# Mutating a minibinder against elongation factor P hydroxylase

The target is elongation factor P hydroxylase from Bacteriovoracales, or possibly one domain of it: MKFKIEDLQSIFHKTFREEYQTRLEFGHHEPFYQAAPEKGLENIIFSREDFFASGLHEIAHWCLAGDKRRKLDDYGYWYSPDDRDKEKQALFEKVEVKPQAIEKAFCIACTYPFKPSTDNHSLKDHDPSQFIFNINKQFKAYSRTKFPRRAELFIEALKQFYQK

The starting binder has 69 residues: MKKEFTYESYIKLSAEYGEVLSNLLKAKKKGGKGSEKKIKKYEKQKKKIRKKLRENAIAILKIYLEYLL

Computed backbone of the complex, before any changes:
Amino acid sequence: MKFKIEDLQSIFHKTFREEYQTRLEFGHHEPFYQAAPEKGLENIIFSREDFFASGLHEIAHWCLAGDKRRKLDDYGYWYSPDDRDKEKQALFEKVEVKPQAIEKAFCIACTYPFKPSTDNHSLKDHDPSQFIFNINKQFKAYSRTKFPRRAELFIEALKQFYQK
Amino acid sequence: MKKEFTYESYIKLSAEYGEVLSNLLKAKKKGGKGSEKKIKKYEKQKKKIRKKLRENAIAILKIYLEYLL
Repeated sequence: MKFKIEDLQSIFHKTFREEYQTRLEFGHHEPFYQAAPEKGLENIIFSREDFFASGLHEIAHWCLAGDKRRKLDDYGYWYSPDDRDKEKQALFEKVEVKPQAIEKAFCIACTYPFKPSTDNHSLKDHDPSQFIFNINKQFKAYSRTKFPRRAELFIEALKQFYQK
Repeated sequence: MKKEFTYESYIKLSAEYGEVLSNLLKAKKKGGKGSEKKIKKYEKQKKKIRKKLRENAIAILKIYLEYLL
């Protein structure tokens, strides 16, 4: 099919590997960002399994992460599938608006369908409409001004590969 | 009321989790005798750390909003 994780990995490495000393790896059970443990080694973005969408999601988070965050190991945060905590869901959605607005831009650039990630299946009556609205609002704001620099670079790299 | 989970606690726990994931990956790649015991050990450590992370999910999300975004 058109969307291969090997292509995404190659585009990422061509764009960022030398300048940011960072590589992207698929085939992991859970996402994780590992800062280089010592000088001369690379930072590693660990993406979940062989899922193309997971790769875009992790790259979007990485593109938003500032210099300070990129010097630290970063597991992200976890929801339990059985967690019925509405406060936790609301905080999660606040954290995710900007990364998922960036992810939407990546999806458009490579012509891949964007699906907002809500990550909580335990909230039976939860309505994601406000979250989706906020993502779209943030996407429009970035589009009118600018995306973060690394996101702009990656959007262009994706367009060059997928939209020739 | 005392804070138990801080920015520094998160950084330390995150580093511990990353080390366990790295060791688990290495053990699975190598295979062979002895790797099964290492894999079981690291899987147990992974579960323990995941539980601590989940128990502190609200604090971690607030740390993200305050310090990491």

Two binder helices cover the site. Helix 1 lies along target loops and a strand, where Y10 hydrogen-bonds to target D74 and G76, and Y17 meets target E30, F32, Y75 and W78. Helix 2 sets L61, Y64 and L65 against a largely hydrophobic patch around target Y77, L91, F92 and V95, while R50 and K62 form salt bridges with target E30 and E87, respectively. Residues belong to the binder unless marked as the target's.

Every structure here is a model, and every outcome is predicted rather than measured. Each candidate is made from the best design so far, and its mutations carry forward only where stated.

## Candidate 1: S14N/L53F

The S14N/L53F variant is predicted to bind more tightly than the starting design. S14 hydrogen-bonds to the backbone of target Y75, whereas N14 bonds to the backbone of target D73 and rests against target Y75. F53 keeps leucine's contact with target W78 but not with target Y75. Either mutation could supply the gain, and both carry forward.

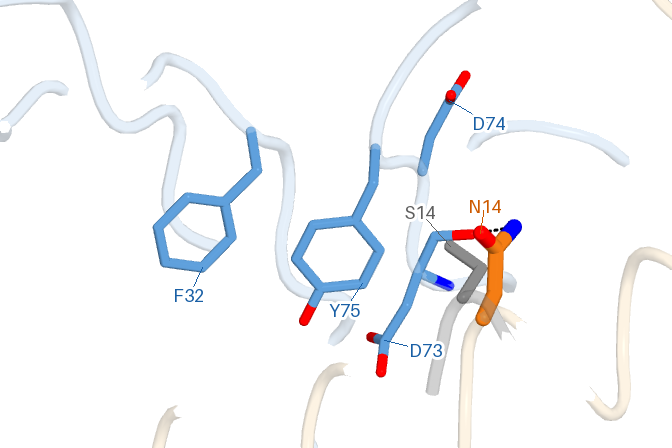
S14N beside target F32, D73, D74 and Y75, with the old side chain gray, the new one orange and target residues blue. Here and below, any dashes link polar atoms that lie close in one sampled model; a bond that most other predictions lack is treated as absent in the text.

## Candidate 2: N14V/R50Q

Here N14V/R50Q keeps predicted binding steady. Valine gives up the hydrogen bond but sits against target D73 and Y75. Glutamine stays on target W78 while losing the salt bridge to target E30. Neither polar interaction seems indispensable in this setting.

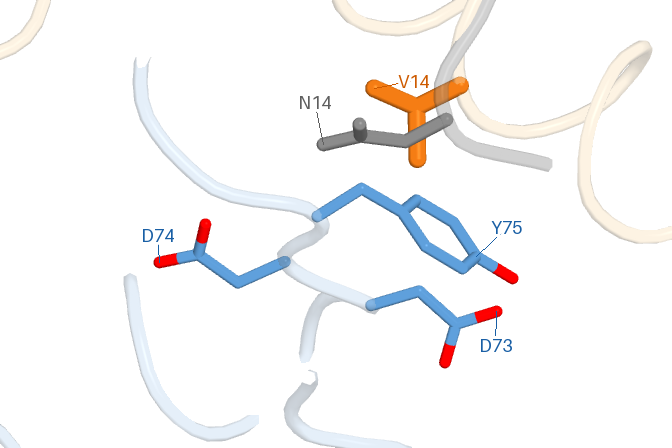
N14V with target D73, D74 and Y75.

## Candidate 3: R50K/L61P

R50K/L61P, placed in the best design so far, leaves modelled binding about where it was. Lysine preserves the salt bridge to target E30. L61 touches target Y77, K88, L91 and F92, but proline reaches only target L91. Proline also tends to disrupt helices, so the contacts do not explain this tolerance.

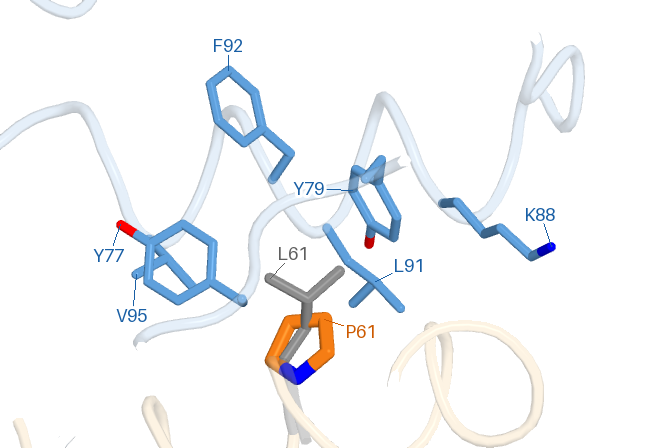
L61P with target Y77, Y79, K88, L91, F92 and V95.

## Candidate 4: N14Y

The binder with N14Y is a far weaker predicted hit than the best design so far. N14 fits against target D73 and Y75, but the variant cannot be placed reliably on the target. A large ring probably has no room beside this loop.

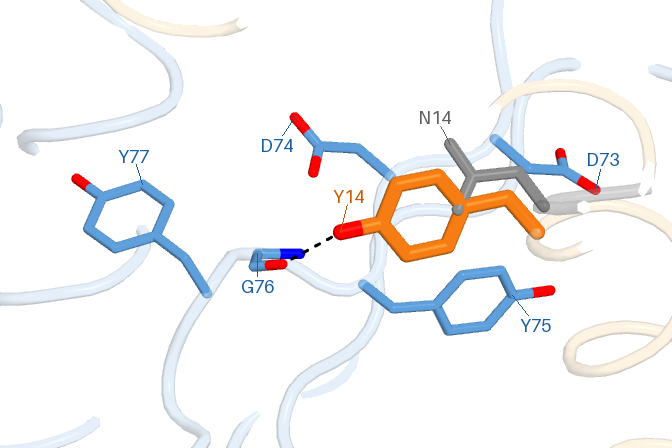
N14Y with target D73, D74, Y75, G76 and Y77.

## Candidate 5: F53W/R54E

The F53W/R54E complex is computed to be about as tight as that of the best design so far. Position 53 moves from target W78 to target Y75, while E54 settles against target W78, which arginine only grazes. The two changes may offset each other on this aromatic surface.

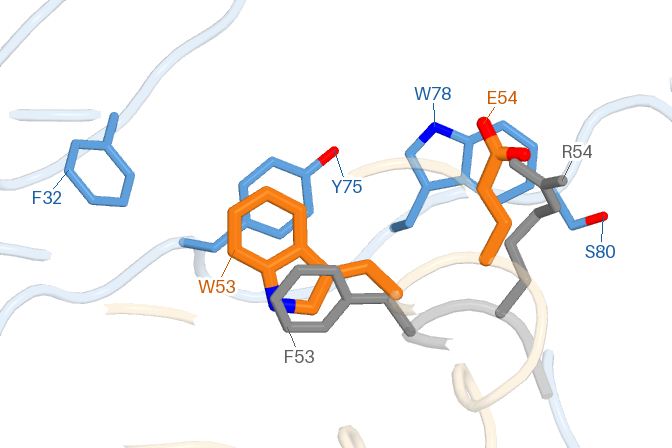
F53W/R54E with target F32, Y75, W78 and S80.

## Candidate 6: R50W/I58D

Here R50W/I58D sharply lowers predicted binding, and no dependable complex emerges. Tryptophan cannot replace the salt bridge from R50 to target E30. I58 lies against target E87, K88 and L91, so aspartate would put a negative charge near a glutamate and remove hydrophobic contact. Either change could be responsible.

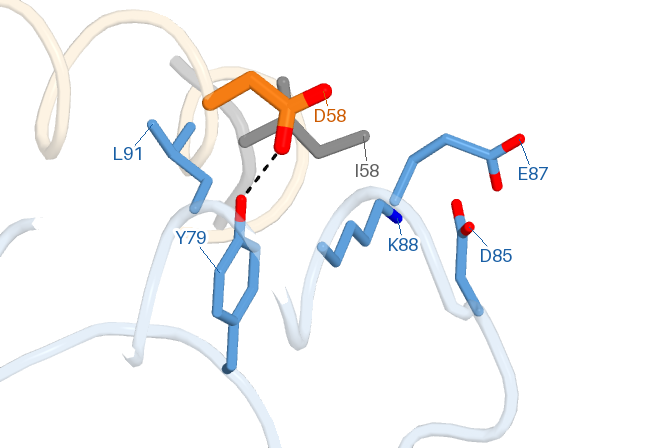
I58D with target Y79, D85, E87, K88 and L91.

## Candidate 7: Y17L/R54Y

Introducing Y17L/R54Y leaves expected binding essentially unchanged. Leucine retains contact with target Y75 but loses target W78, while Y54 lies against target W78 and Y79, engaging more than arginine does. Either leucine is an adequate hydrophobic substitute, or the new ring compensates for it.

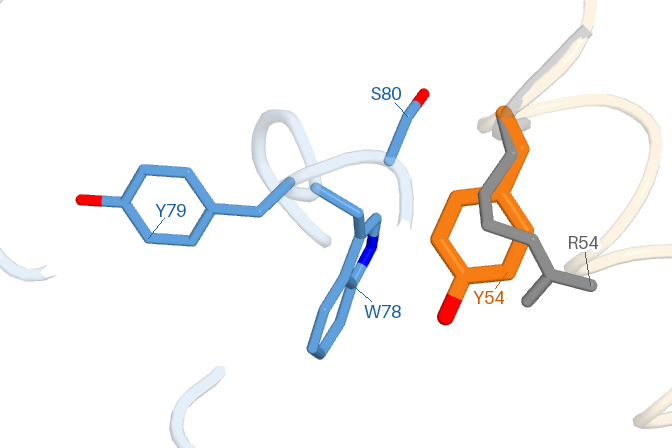
R54Y with target W78, Y79 and S80.

## Candidate 8: S9D

The binder with S9D is a stronger predicted hit than the best design so far, and D9 carries forward. Neither residue makes a consistent target contact. Further along helix 1, N14 gains contact with target D74 and a hydrogen bond to the backbone of target Y75, and Y17 shifts from target W78 to target F32. The effect may be indirect, since contacts at position 9 cannot explain it.

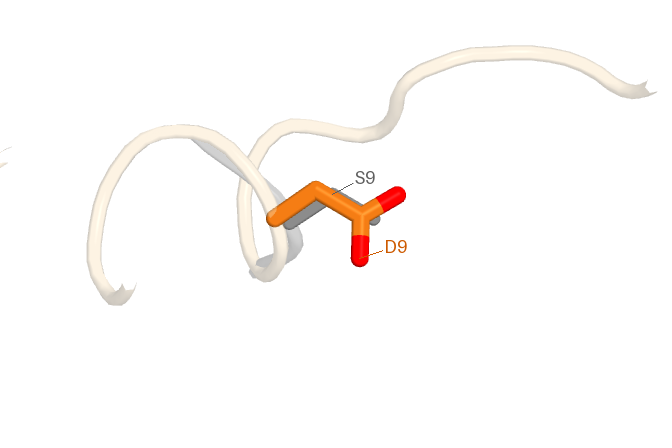
S9D, with no target residue close enough to draw.

## Candidate 9: L65F

The L65F variant is predicted to bind far less tightly than the best design so far. L65 nestles against K94 and V95 on a target helix. With phenylalanine the binder's placement becomes uncertain, suggesting that the larger, rigid ring does not fit there.

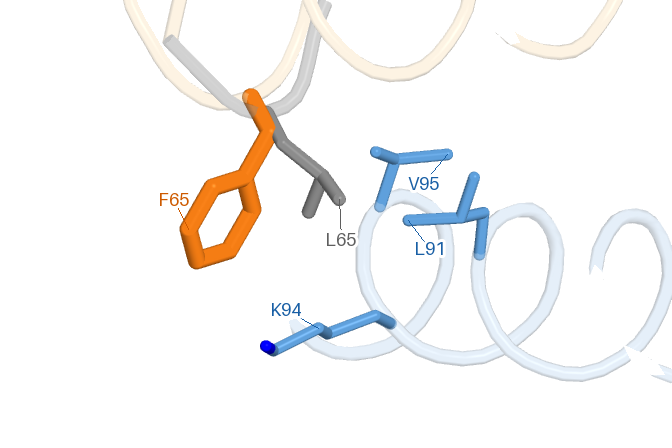
L65F with target L91, K94 and V95.

## Candidate 10: L21H/K46L

Here L21H/K46L raises predicted binding, and both mutations carry forward. Histidine touches target F32 and F46, as leucine does, and its ring may suit these aromatic neighbours. K46 only brushes target H29, and L46 has no lasting contact. With no new partners gained, the source of the improvement is unclear.

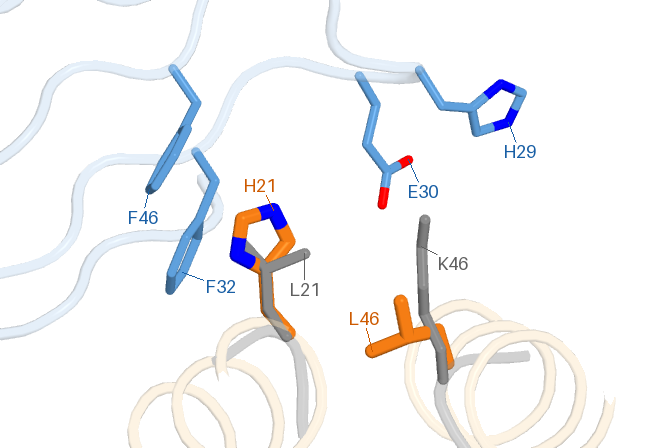
L21H/K46L with target H29, E30, F32 and F46.

## Candidate 11: E43K

E43K, placed in the best design so far, leaves computed binding about where it was. Neither side chain holds a target contact, which probably explains why reversing the charge matters little. The terminal L69 picks up target L64 and V95 without evident benefit.

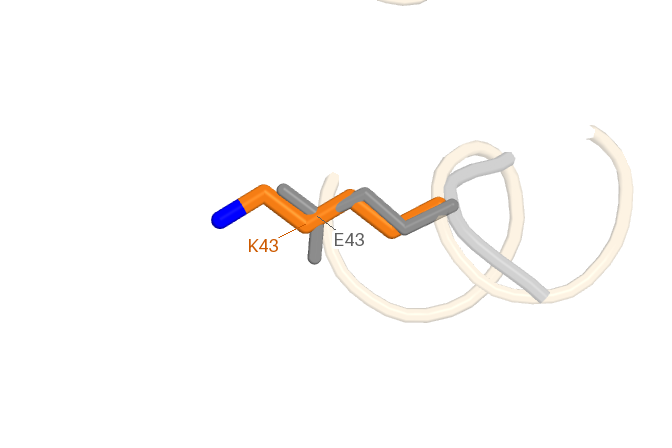
E43K, with no target residue near enough to show.

## Candidate 12: G18V/I60Y

The binder with G18V/I60Y is a much weaker predicted hit and has no well-defined position on the target. The backbone of G18 hydrogen-bonds to target Q34, a close approach that valine could obstruct. I60 skims target G76 and Y77, where tyrosine might crowd the loop. These effects cannot be separated.

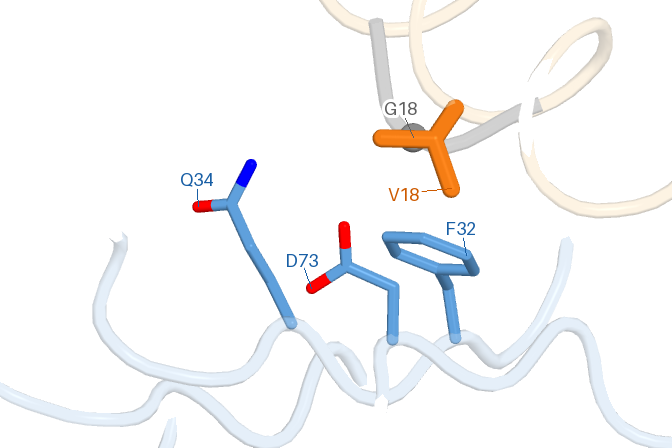
G18V with target F32, Q34 and D73.

## Candidate 13: Y17R

The Y17R complex is modelled as far less tight than that of the best design so far. Arginine still touches target F32 and Y75, and replaces the hydrogen bond to target E30 with a salt bridge. However, Y10 loses its bond to the backbone of target G76. A charge pair apparently cannot substitute for a hydrophobic body between these rings.

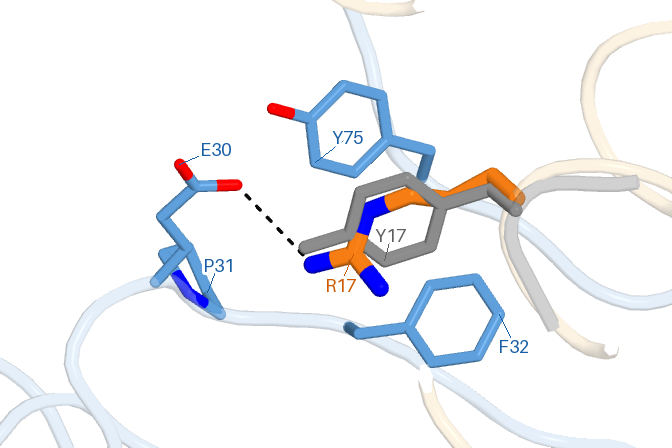
Y17R with target E30, P31, F32 and Y75.

## Candidate 14: R50K

Here R50K holds predicted binding steady. Lysine keeps the salt bridge with target E30 and adds contact with target Y75, while Y17 loses its hydrogen bond to target E30. As in candidate 3, either positive side chain seems to serve.

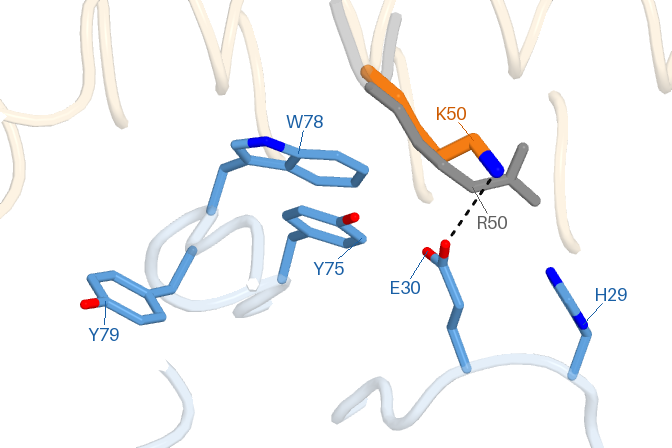
R50K with target H29, E30, Y75, W78 and Y79.

## Candidate 15: H21R

Putting H21R into the best design so far leaves expected binding much the same. Arginine maintains the contacts with target F32 and F46 and adds a hydrogen bond to target H28. That bond may only repay the cost of ordering a flexible side chain.

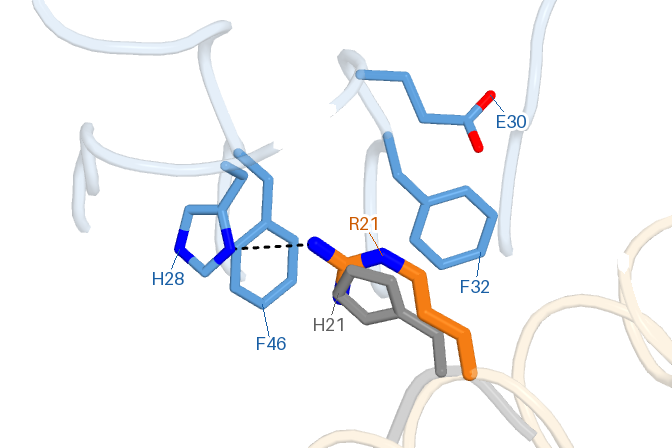
H21R with target H28, E30, F32 and F46.

## Candidate 16: Y17N

The binder with Y17N is a far weaker predicted hit than the best design so far. Asparagine touches target Y75 but loses target F32 and E30, and Y10 loses its hydrogen bonds to target D74 and G76. A small polar residue seems unable to keep this part of helix 1 seated.

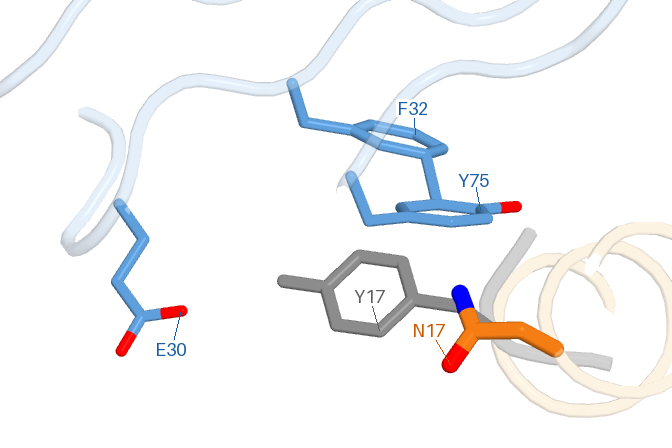
Y17N with target E30, F32 and Y75.

## Candidate 17: N14L/R50Q

The N14L/R50Q variant is computed to bind much less tightly than the best design so far. Leucine lies against target D73, D74 and Y75 without asparagine's hydrogen bond, and Q50 loses the salt bridge to target E30. The bonds from Y10 to target G76 and from Y17 to target E30 also disappear. R50Q is tolerated in candidate 2, which casts suspicion on leucine's bulk, although the surrounding sequence has since changed.

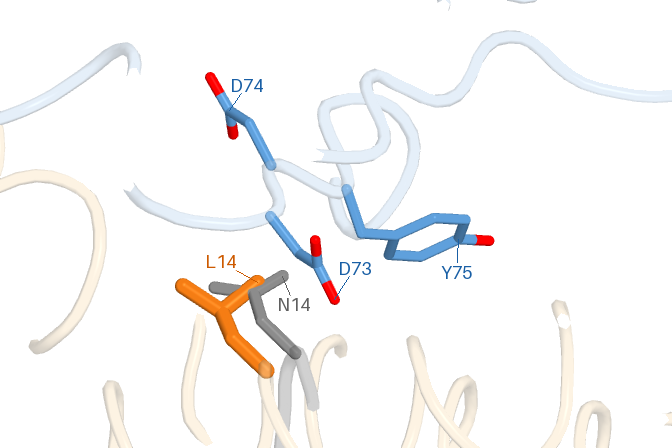
N14L with target D73, D74 and Y75.

## Candidate 18: S22T

Here S22T keeps modelled binding level. Both side chains offer a hydroxyl that hydrogen-bonds to target Q34, and threonine's extra methyl group appears to make little difference.

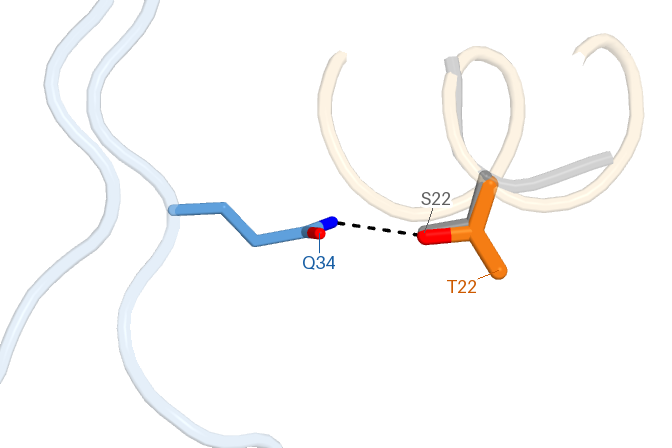
S22T with target Q34.

## Candidate 19: N14E/Y17V

N14E/Y17V, placed in the best design so far, shifts predicted binding sharply for the worse. Glutamate keeps the bond to the backbone of target Y75 but brings a like charge close to target D74. Valine touches target F32 and Y75 but cannot bond to target E30, and Y10 loses its bonds to target D74 and G76. Repulsion and the smaller side chain at 17 may both contribute.

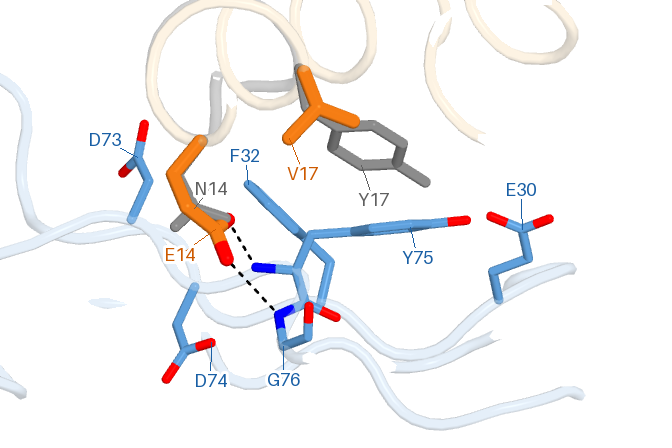
N14E/Y17V with target E30, F32, D73, D74, Y75 and G76.

## The final design and what the target wants

The best design overall is candidate 10, which carries S9D/S14N/L21H/K46L/L53F: MKKEFTYEDYIKLNAEYGEVHSNLLKAKKKGGKGSEKKIKKYEKQLKKIRKKFRENAIAILKIYLEYLL

It is predicted to bind far better than the starting design, and its interface is modelled with confidence.

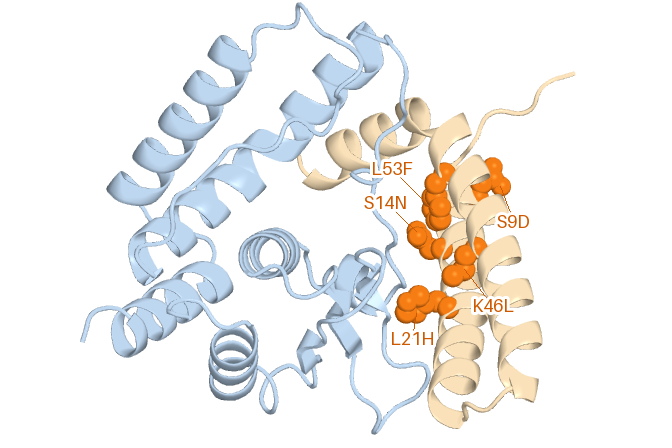
The final complex, with the target pale blue, the binder pale orange and side chains that differ from the start as orange spheres.

On helix 1, the predictions favor a close fit to the target loop from D73 to G76. Y10 hydrogen-bonds there, and several large losses coincide with disruption of those bonds. Position 14 suits a compact, uncharged residue such as asparagine. Position 17 suits tyrosine against target E30, F32 and Y75, with leucine tolerated alongside R54Y. Histidine or arginine serves at 21 against target F32 and F46, while G18 and serine or threonine at 22 meet target Q34. Aspartate at 9 helps without a steady contact.

On helix 2, the favored design sets F53 against target Y75, and I58, L61, Y64 and L65 along the target helix spanning E87 to V95. Arginine or lysine at 50 pairs with target E30, though that bridge is not always needed, and K62 pairs with target E87.

The predictions argue most clearly against tyrosine at 14, arginine or asparagine at 17, and phenylalanine at 65. The pairs N14L/R50Q, N14E/Y17V, G18V/I60Y and R50W/I58D are also strongly disfavored, which suggests avoiding extra bulk where the chains approach closely and negative charge beside target D74 or E87.